# A minibinder for the CRISPR-associated protein Cas6/Cmx6

The starting design is an 84-residue minibinder: MKVRALFLAVSPDDDDDDDEIEFISVDMDVKDPAELIEKLDKVFEKENLFPLEADIEPFGPGDPEFPELLKALFIFMRREFKNE

Its target is the bacterial type I-MYXAN CRISPR-associated protein Cas6/Cmx6: MWQETEQKKSIADDSDMAELSFSVNCRELPYDHAYELSSEILNLVPQIKNDNRNSIQTLHGPMSGNGWVRPDSENIPLSKRAKLIMRINKNQIDNIKDIEGKEIMLFGNSLKIGVSKVKNFLIVKDLFCRFVISDNKISEDDFLEKIQMELRNFNVNIKKALCGRSMTINFGQKTVYTRSLMIADLSKEESLKLQEEGVGEKKLYGCGIFLPHKSIDAVNNFKED

Folding the sequences together gives this model.
Amino acid sequence: MWQETEQKKSIADDSDMAELSFSVNCRELPYDHAYELSSEILNLVPQIKNDNRNSIQTLHGPMSGNGWVRPDSENIPLSKRAKLIMRINKNQIDNIKDIEGKEIMLFGNSLKIGVSKVKNFLIVKDLFCRFVISDNKISEDDFLEKIQMELRNFNVNIKKALCGRSMTINFGQKTVYTRSLMIADLSKEESLKLQEEGVGEKKLYGCGIFLPHKSIDAVNNFKED
Amino acid sequence: MKVRALFLAVSPDDDDDDDEIEFISVDMDVKDPAELIEKLDKVFEKENLFPLEADIEPFGPGDPEFPELLKALFIFMRREFKNE
Repeated sequence: MWQETEQKKSIADDSDMAELSFSVNCRELPYDHAYELSSEILNLVPQIKNDNRNSIQTLHGPMSGNGWVRPDSENIPLSKRAKLIMRINKNQIDNIKDIEGKEIMLFGNSLKIGVSKVKNFLIVKDLFCRFVISDNKISEDDFLEKIQMELRNFNVNIKKALCGRSMTINFGQKTVYTRSLMIADLSKEESLKLQEEGVGEKKLYGCGIFLPHKSIDAVNNFKED
Repeated sequence: MKVRALFLAVSPDDDDDDDEIEFISVDMDVKDPAELIEKLDKVFEKENLFPLEADIEPFGPGDPEFPELLKALFIFMRREFKNE
């Protein structure tokens, strides 16, 4: 006897956390802007620090140059659809919405914060994090083991993972080392918990934040029904 | 050459009130940068998605044209942003 075991996308409506998504008006920024962006946001709403699950994502845009060599001189363009996204305890959302309408300056570029929307988490089986904090000389295996130990604290077990490119990001006068990480085949409960908790340090600076992921195989056939 | 392009994309609802954001890995086999753009056009049309962020990772043998593929990806992204 067989059963269809399809996991469909769903929306978590019973979490005490949510995504707070602000429209933004900003033409371009350096690719590496997490520290400066988050520093300005934290100046506006320092109370975000009051819950250690809270996070602030980077603004998203295409990579400048290539992933292993970054030209110093080139900003990335931002879409008109760019969002400033935070994961916030629901009890703080009204206070944090006060940044609507404010303007900050980043690298000589204006960023205007627009209206916000509150969204529940999208529950999918696969999650990806661009920037997971890592030690600068850690092996891939030791990195994954460290992450699994942290995830076990909130009942997430890695069954499938893909560790990706190492990158450094600016953190004031320091650099931090990161690796990308995809974790696949998560249960609904694991997917929600990982999105709520994140992993590692600097979640307020765009690190350790897992987002929904899906794969599209376009190798052999574009005309699928 | 085998290529994985990674995008962060929005999947807007019909009523335009909520944009859902997700990462999308697109696995492709392309011979040159023009074919990369052509295949990405078809993928985003079929999926009804708009790309916000893009990167490319080879996951076959390294190819000396990888920098040209990355440039093509940025041309694709700038075109998409311009056509907003």

The binder's second strand pairs, backbone to backbone, with target residues from Pro212 to Val219. Its third strand runs past the target's His60 and Met63, while its second helix and C-terminus cover the target loops around Pro62 and Ser79. All structures and binding effects described here are computed, not measured.

## Round 1: I21W/D27A/E53T/F74K

In the binder's second strand, Ile21 touches target Ile85 and Asp27 pairs with the target backbone. Glu53, in the third strand, bonds to target His60 and Arg130, and Phe74, in the second helix, covers target Pro62 and Met63.

Replacing all four reduces predicted binding, and the starting design stays. The binder shifts: Trp21 meets target His60 and Lys83, Thr53 moves to target Pro62 and Ser64, and Lys74 lies against target Trp68. Threonine cannot reproduce the glutamate's salt bridge, which may contribute, but no single cause is isolated.

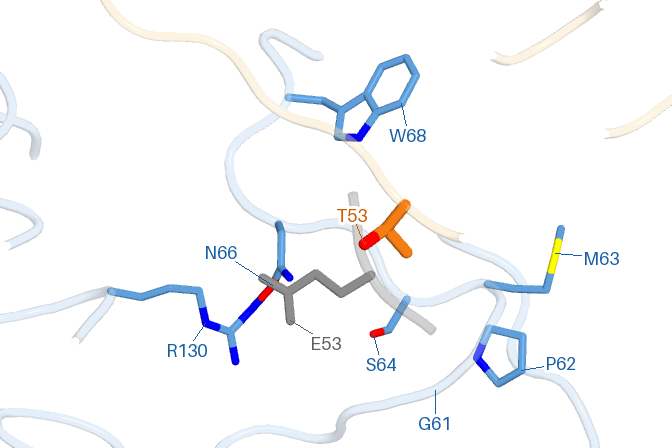
E53T near target Pro62, Ser64 and Arg130, with the old side chain gray, the new one orange and target residues blue. Throughout, dashed lines are the polar contacts of just the one model drawn; some don't hold up in repeat predictions, and the text doesn't count them.

## Round 2: L8F/F23N/M28I

Binder Leu8, in the first strand, rests against target His60. In the second strand, Phe23 sits among target Phe128, Leu211 and His213, while Met28 only grazes target Ala218 and Val219.

The predicted effect is negative, and the set is dropped. Binder Asn23 keeps the same neighbours and backbone pairing, Phe8 adds target Leu211, and Ile28 stays peripheral, but Leu6 loses target Phe128. A small amide probably covers this largely nonpolar patch less well than a ring, although crowding by Phe8 could also matter.

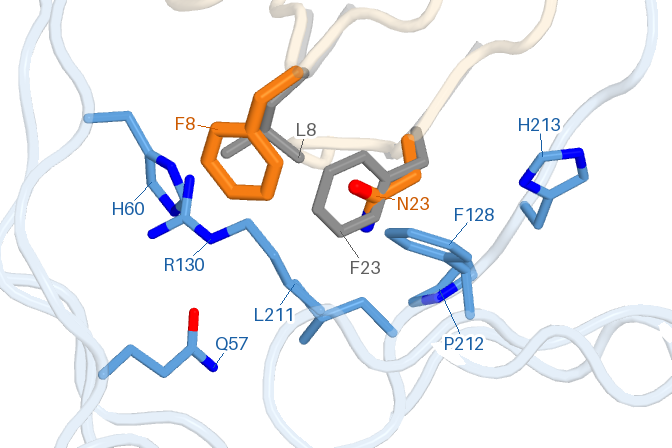
F23N and L8F with target His60, Phe128, Leu211 and His213.

## Round 3: D17Q

Asp17 lies in the acidic loop between the binder's first two strands and has no lasting partner on the target.

Predicted binding is essentially unchanged, so aspartate stays. The glutamine only brushes target Lys117 and Lys119, suggesting that this charge contributes little.

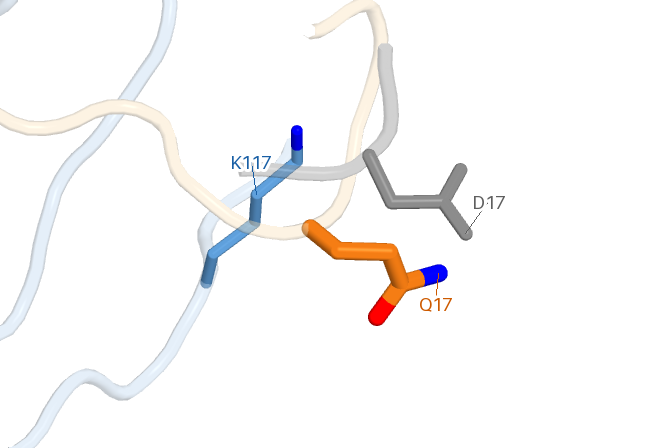
D17Q beside target Lys117.

## Round 4: L6Y/D19E/L52T/E84Y

On the binder's strands, Leu6 touches target Phe128 and Leu52 touches target Arg81. Binder Asp19 has a backbone hydrogen bond with target Lys119, and the terminal Glu84 engages target Ser79, Lys80 and Arg81.

This variant is far less likely to bind, by the model, and is discarded. It cannot be placed reliably on the target, so there are no new contacts to explain the loss.

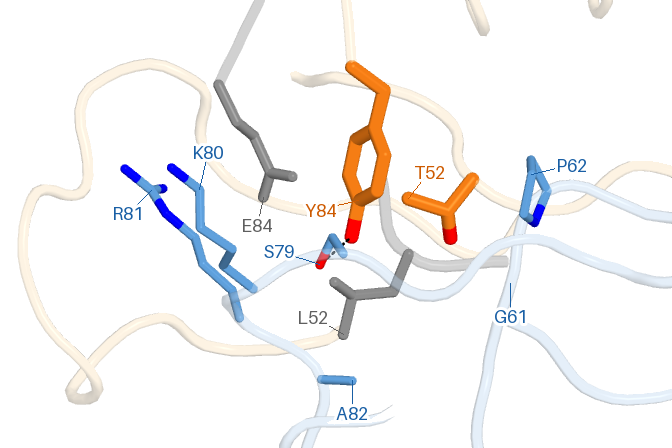
L52T and E84Y with target Ser79, Lys80 and Arg81.

## Round 5: F50Y/L52E/E53Q/F81L

In the binder's third strand, Phe50 and Leu52 lie against target Arg81, and Glu53 links target His60 and Arg130. Phe81, in the second helix, fits among target Pro62, Pro77, Leu78 and Ser79.

Predicted binding falls sharply, leaving the starting design in place. The model finds no dependable arrangement for the complex. Altering both nonpolar cover and charge across one region may be too disruptive, but the individual effects are unknown.

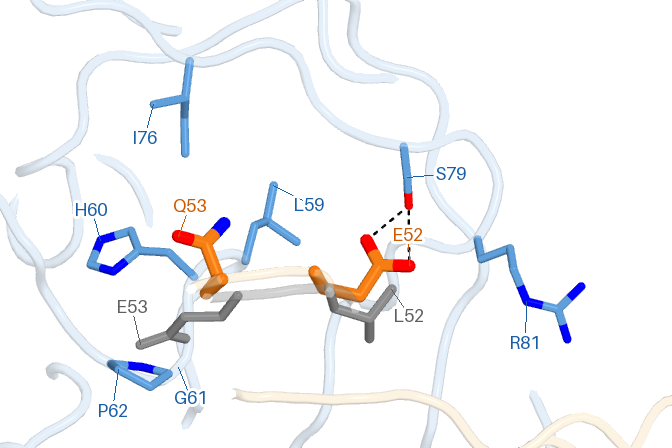
E53Q and L52E with target His60, Pro62 and Arg81.

## Round 6: E20R

Glu20 ends the binder's acidic loop, making only glancing contact with target Lys119 and Leu122.

The replacement is expected to help, and this becomes the best design so far. The arginine finds no stable partner, so direct contact does not explain the gain. Elsewhere, binder Val10 reaches target Arg81, and binder Asp14 forms a salt bridge with target Lys83 and a backbone hydrogen bond with target Lys117, while binder Glu22 and Asp55 lose salt bridges. A positive charge may ease repulsion within the loop and let it settle differently.

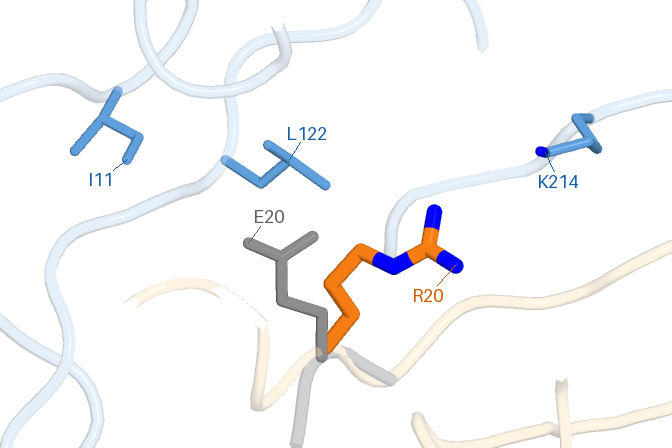
E20R with target Ile11, Leu122 and Lys214.

## Round 7: F23Y

Binder Phe23 now contacts target Phe128, Arg130, Leu211 and His213. Tyrosine adds a hydroxyl to its ring.

The predicted effect is neutral, and phenylalanine is retained. Tyrosine keeps the backbone pairing and all these neighbours except Arg130, which suggests that the ring does the work and the hydroxyl is tolerated.

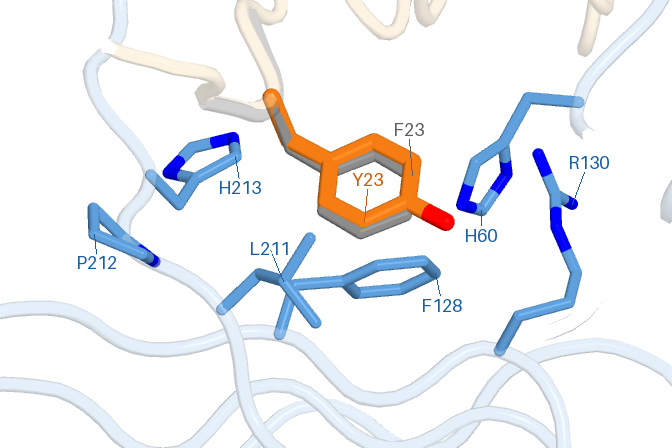
F23Y among target Phe128, Arg130, Leu211 and His213.

## Round 8: E22D/S25A/L52F

Along the binder's paired strand, Glu22 touches target Pro212 and the Ser25 side chain hydrogen-bonds to target His213. Binder Leu52 leans on target Arg81.

Together the replacements are expected to hurt greatly, and none is kept. No trustworthy model of the complex emerges. Alanine lacks the serine's hydroxyl, but the shorter acid or the bulkier ring could equally be responsible.

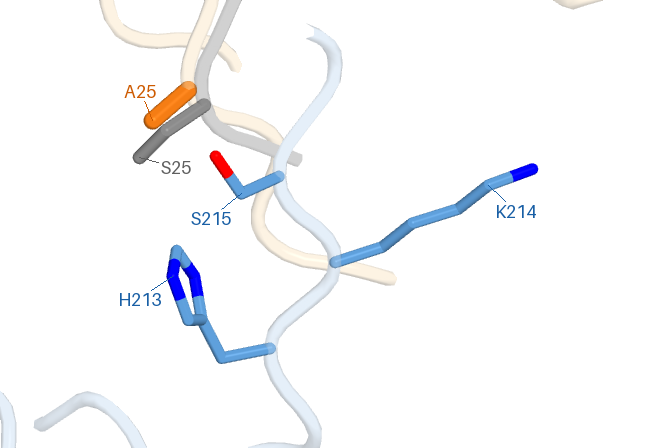
S25A beside target His213, Lys214 and Ser215.

## Round 9: F23Y/L70V/F81Y

Binder Phe23 occupies the patch around target Phe128. In the second helix, Leu70 contacts target Asn66, Gly67 and Trp68, and Phe81 contacts target Pro62 and Pro77 through Ser79.

Predicted binding improves, and all three replacements join E20R. Binder Tyr23 sits much as in round 7, Val70 retains only target Asn66, and Tyr81 keeps target Pro62, Pro77 and Ser79. These sparser contacts do not explain the gain. Since F23Y alone is neutral, the benefit probably involves one or both helix replacements.

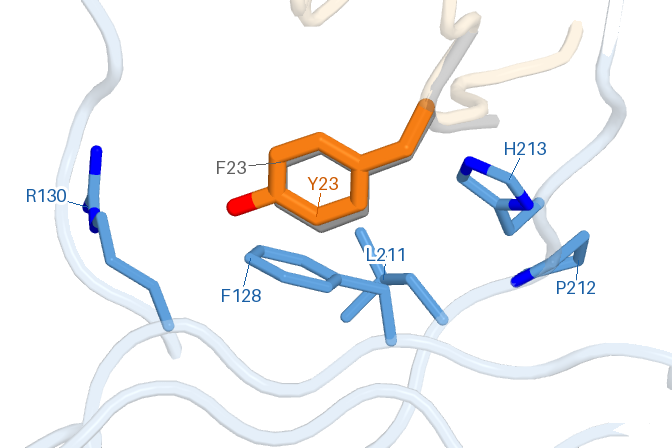
F23Y with target Phe128, Leu211 and His213.

## Round 10: L52H

In the best design so far, binder Leu52 rests against target His60.

The variant is about as likely to bind, by the model, so leucine stays. The histidine keeps that contact, reaches target Arg81 and hydrogen-bonds to target Ser79. Binder Pro12, Asp14 and Glu84 meanwhile lose hydrogen bonds, so gains and losses may cancel.

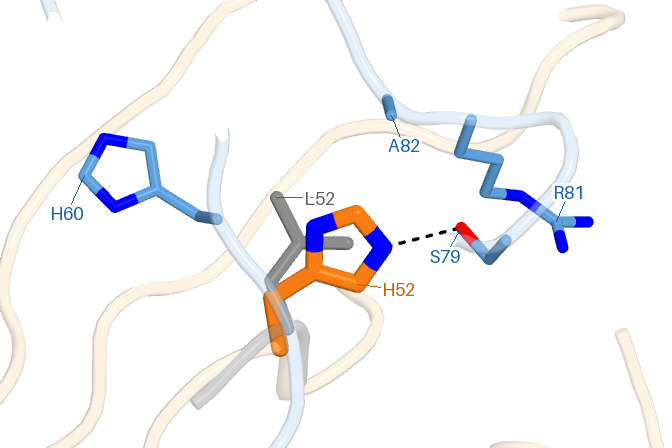
L52H among target His60, Ser79 and Arg81.

## Round 11: D18N

Asp18, in the binder's acidic loop, makes no persistent contact with the target.

Predicted binding holds level, and the replacement is not adopted. Asparagine is equally unengaged, consistent with a position outside the interface.

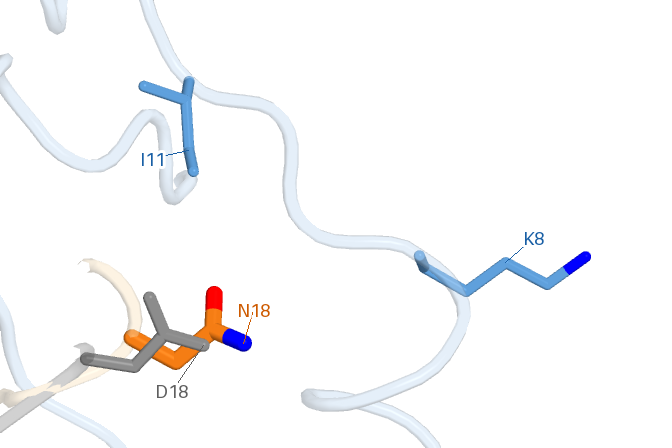
D18N with target Lys8 and Ile11.

## Round 12: P12K/S25T/D27N/D55E

Binder Pro12, in the loop, has a backbone hydrogen bond with target Arg81. Binder Ser25 and Asp27 pair with the target strand, the serine also bonding to target His213. Asp55, in the binder's third strand, engages target Asn66 and Arg165.

The predicted effect is positive, and all four are carried forward. Binder Lys12 lies along target Arg81, Thr25 preserves the serine's bonds, and Glu55 forms salt bridges with target Arg130 and Arg165. Binder Asn27 loses the backbone bond to target Val219 but adds hydrogen bonds to target Ser215 and Asp217.

An amide plausibly suits the neighbourhood of that aspartate better than another acid, threonine favors strands, and glutamate reaches farther than aspartate. The credit cannot be assigned to any one of them.

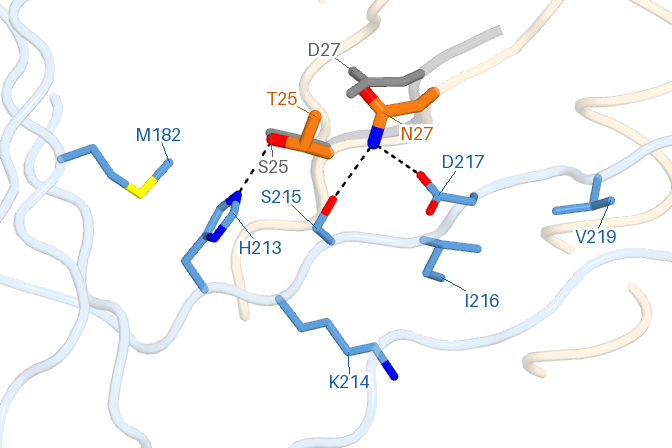
D27N and S25T along target His213, Ser215 and Asp217.

## Round 13: D19L/Y23W/E57Q/M77F

Binder Asp19 now forms salt bridges with target Lys83, Lys117 and Lys119. Binder Tyr23 covers target Phe128, Leu211 and His213, Met77 in the second helix touches target Pro62, and the loop residue Glu57 has no regular partner.

Predicted binding is reduced, and the set is rejected. Binder Leu19 has only a backbone hydrogen bond with target Lys119. The tryptophan adds target Arg130, the phenylalanine stays on target Pro62, and the glutamine remains free. Losing the charge that faces the lysines is a likely cause, though the larger rings may contribute.

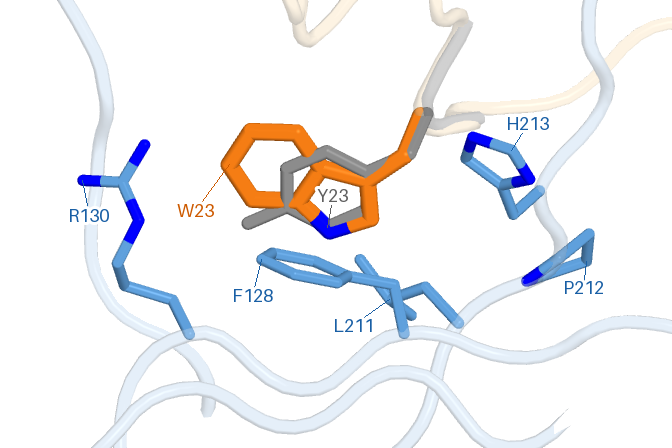
Y23W among target Phe128, Arg130, Leu211 and His213.

## Round 14: D14R

By this stage, Asp14 in the binder's loop no longer holds the contacts it gains in round 6.

Reversing its charge makes no appreciable difference to predicted binding, and aspartate remains. Arginine also finds no steady partner, suggesting that this position is now largely exposed to solvent.

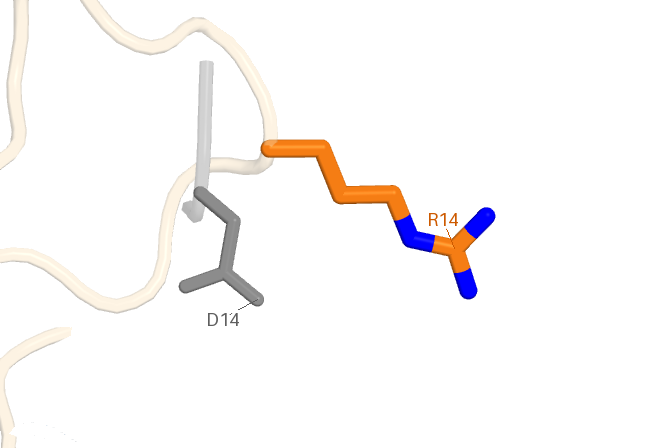
D14R, with no target residue near enough to be drawn.

## Round 15: I24V/K46E/Y81E/E84D

Binder Ile24 touches target Lys214 and Ile216, while Lys46 in the binder's first helix is unengaged. Binder Tyr81 covers target Pro62, Pro77 and Ser79, and binder Glu84 holds target Ser79 through Arg81.

The model makes this variant less likely to bind, so it is set aside. Binder Val24 keeps its neighbours and Glu46 stays free, but Glu81 merely skims target Leu78, and Asp84 retains only target Arg81. The loss probably arises at the C-terminal end, where a carboxylate is a poor substitute for a ring against prolines and the shorter acid has less reach.

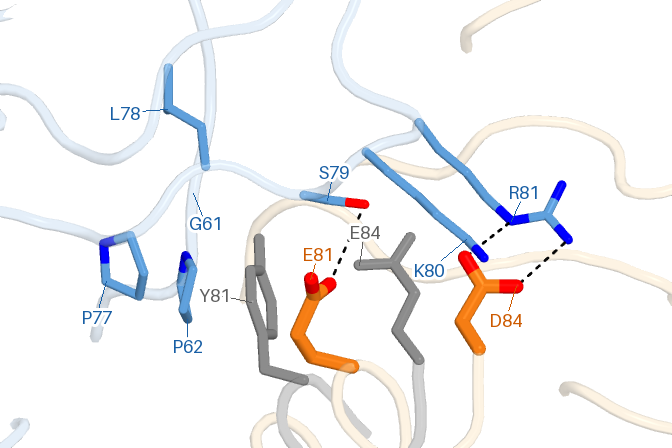
Y81E and E84D with target Pro62, Pro77, Leu78, Ser79 and Arg81.

## Round 16: F50V

Phe50, in the binder's third strand, spans target Ser79 and Arg81.

The replacement is expected to hurt, and phenylalanine stays. Valine touches only the arginine, which loses its contact with binder Lys12 and its salt bridge with binder Glu84. The broad ring may hold target Arg81 in position for these other partners.

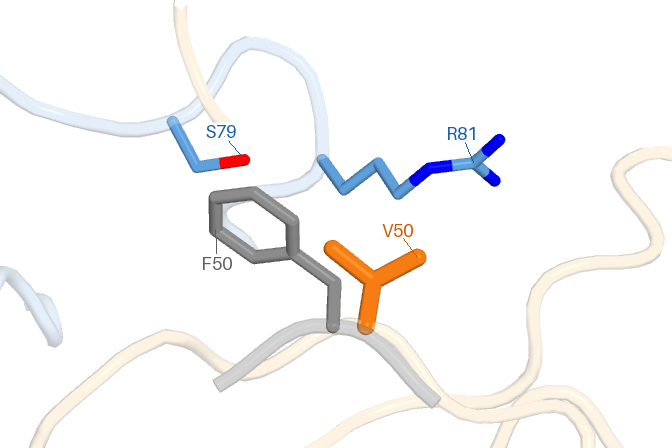
F50V beside target Ser79 and Arg81.

## The final design and what the target favors

The best design overall carries P12K/E20R/F23Y/S25T/D27N/D55E/L70V/F81Y, from rounds 6, 9 and 12. Its predicted binding is greatly improved over the start, and its interface is modelled with confidence.

Its sequence is: MKVRALFLAVSKDDDDDDDRIEYITVNMDVKDPAELIEKLDKVFEKENLFPLEAEIEPFGPGDPEFPELVKALFIFMRREYKNE

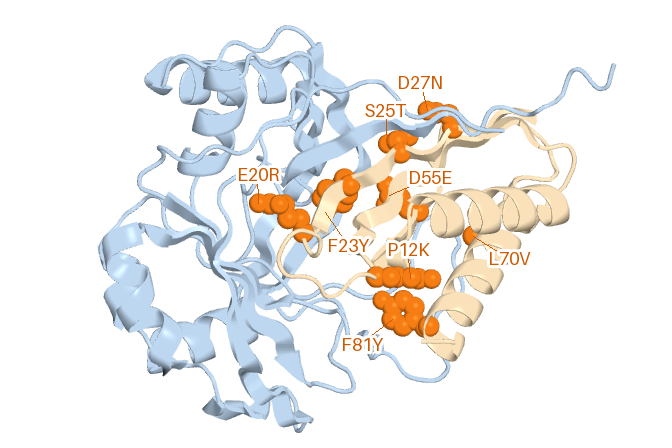
The final complex, with the target pale blue, the binder pale orange and side chains that differ from the start as orange spheres.

The predictions favor a binder strand paired with target Pro212 through Ala218. On that strand, position 23 suits phenylalanine or tyrosine against target Phe128 and Leu211. The best combination also has a hydroxyl at 25 for target His213 and an amide at 27 for target Ser215 and Asp217.

Around the target's loops, the model prefers aromatic rings at binder position 50, against target Arg81, and at 81, against target Pro62 and Pro77, although only the former is tested alone. Acids at binder positions 19, 55 and 84 meet the target's lysines and arginines, and binder Glu53 bonds to target His60. Arginine is favored over glutamate at binder position 20, apparently indirectly, while the charge changes tried at 14, 17 and 18 matter little.

The clearest change to avoid is shrinking binder Phe50 to valine. Combined replacements also argue, less directly, against a small polar residue at 23, a nonpolar one at 19, an acid at 81, or giving up the glutamates at 53 and 84. Position 52 accepts histidine, but every large predicted loss combines another replacement there with changes to other contacting residues, so such combinations call for caution.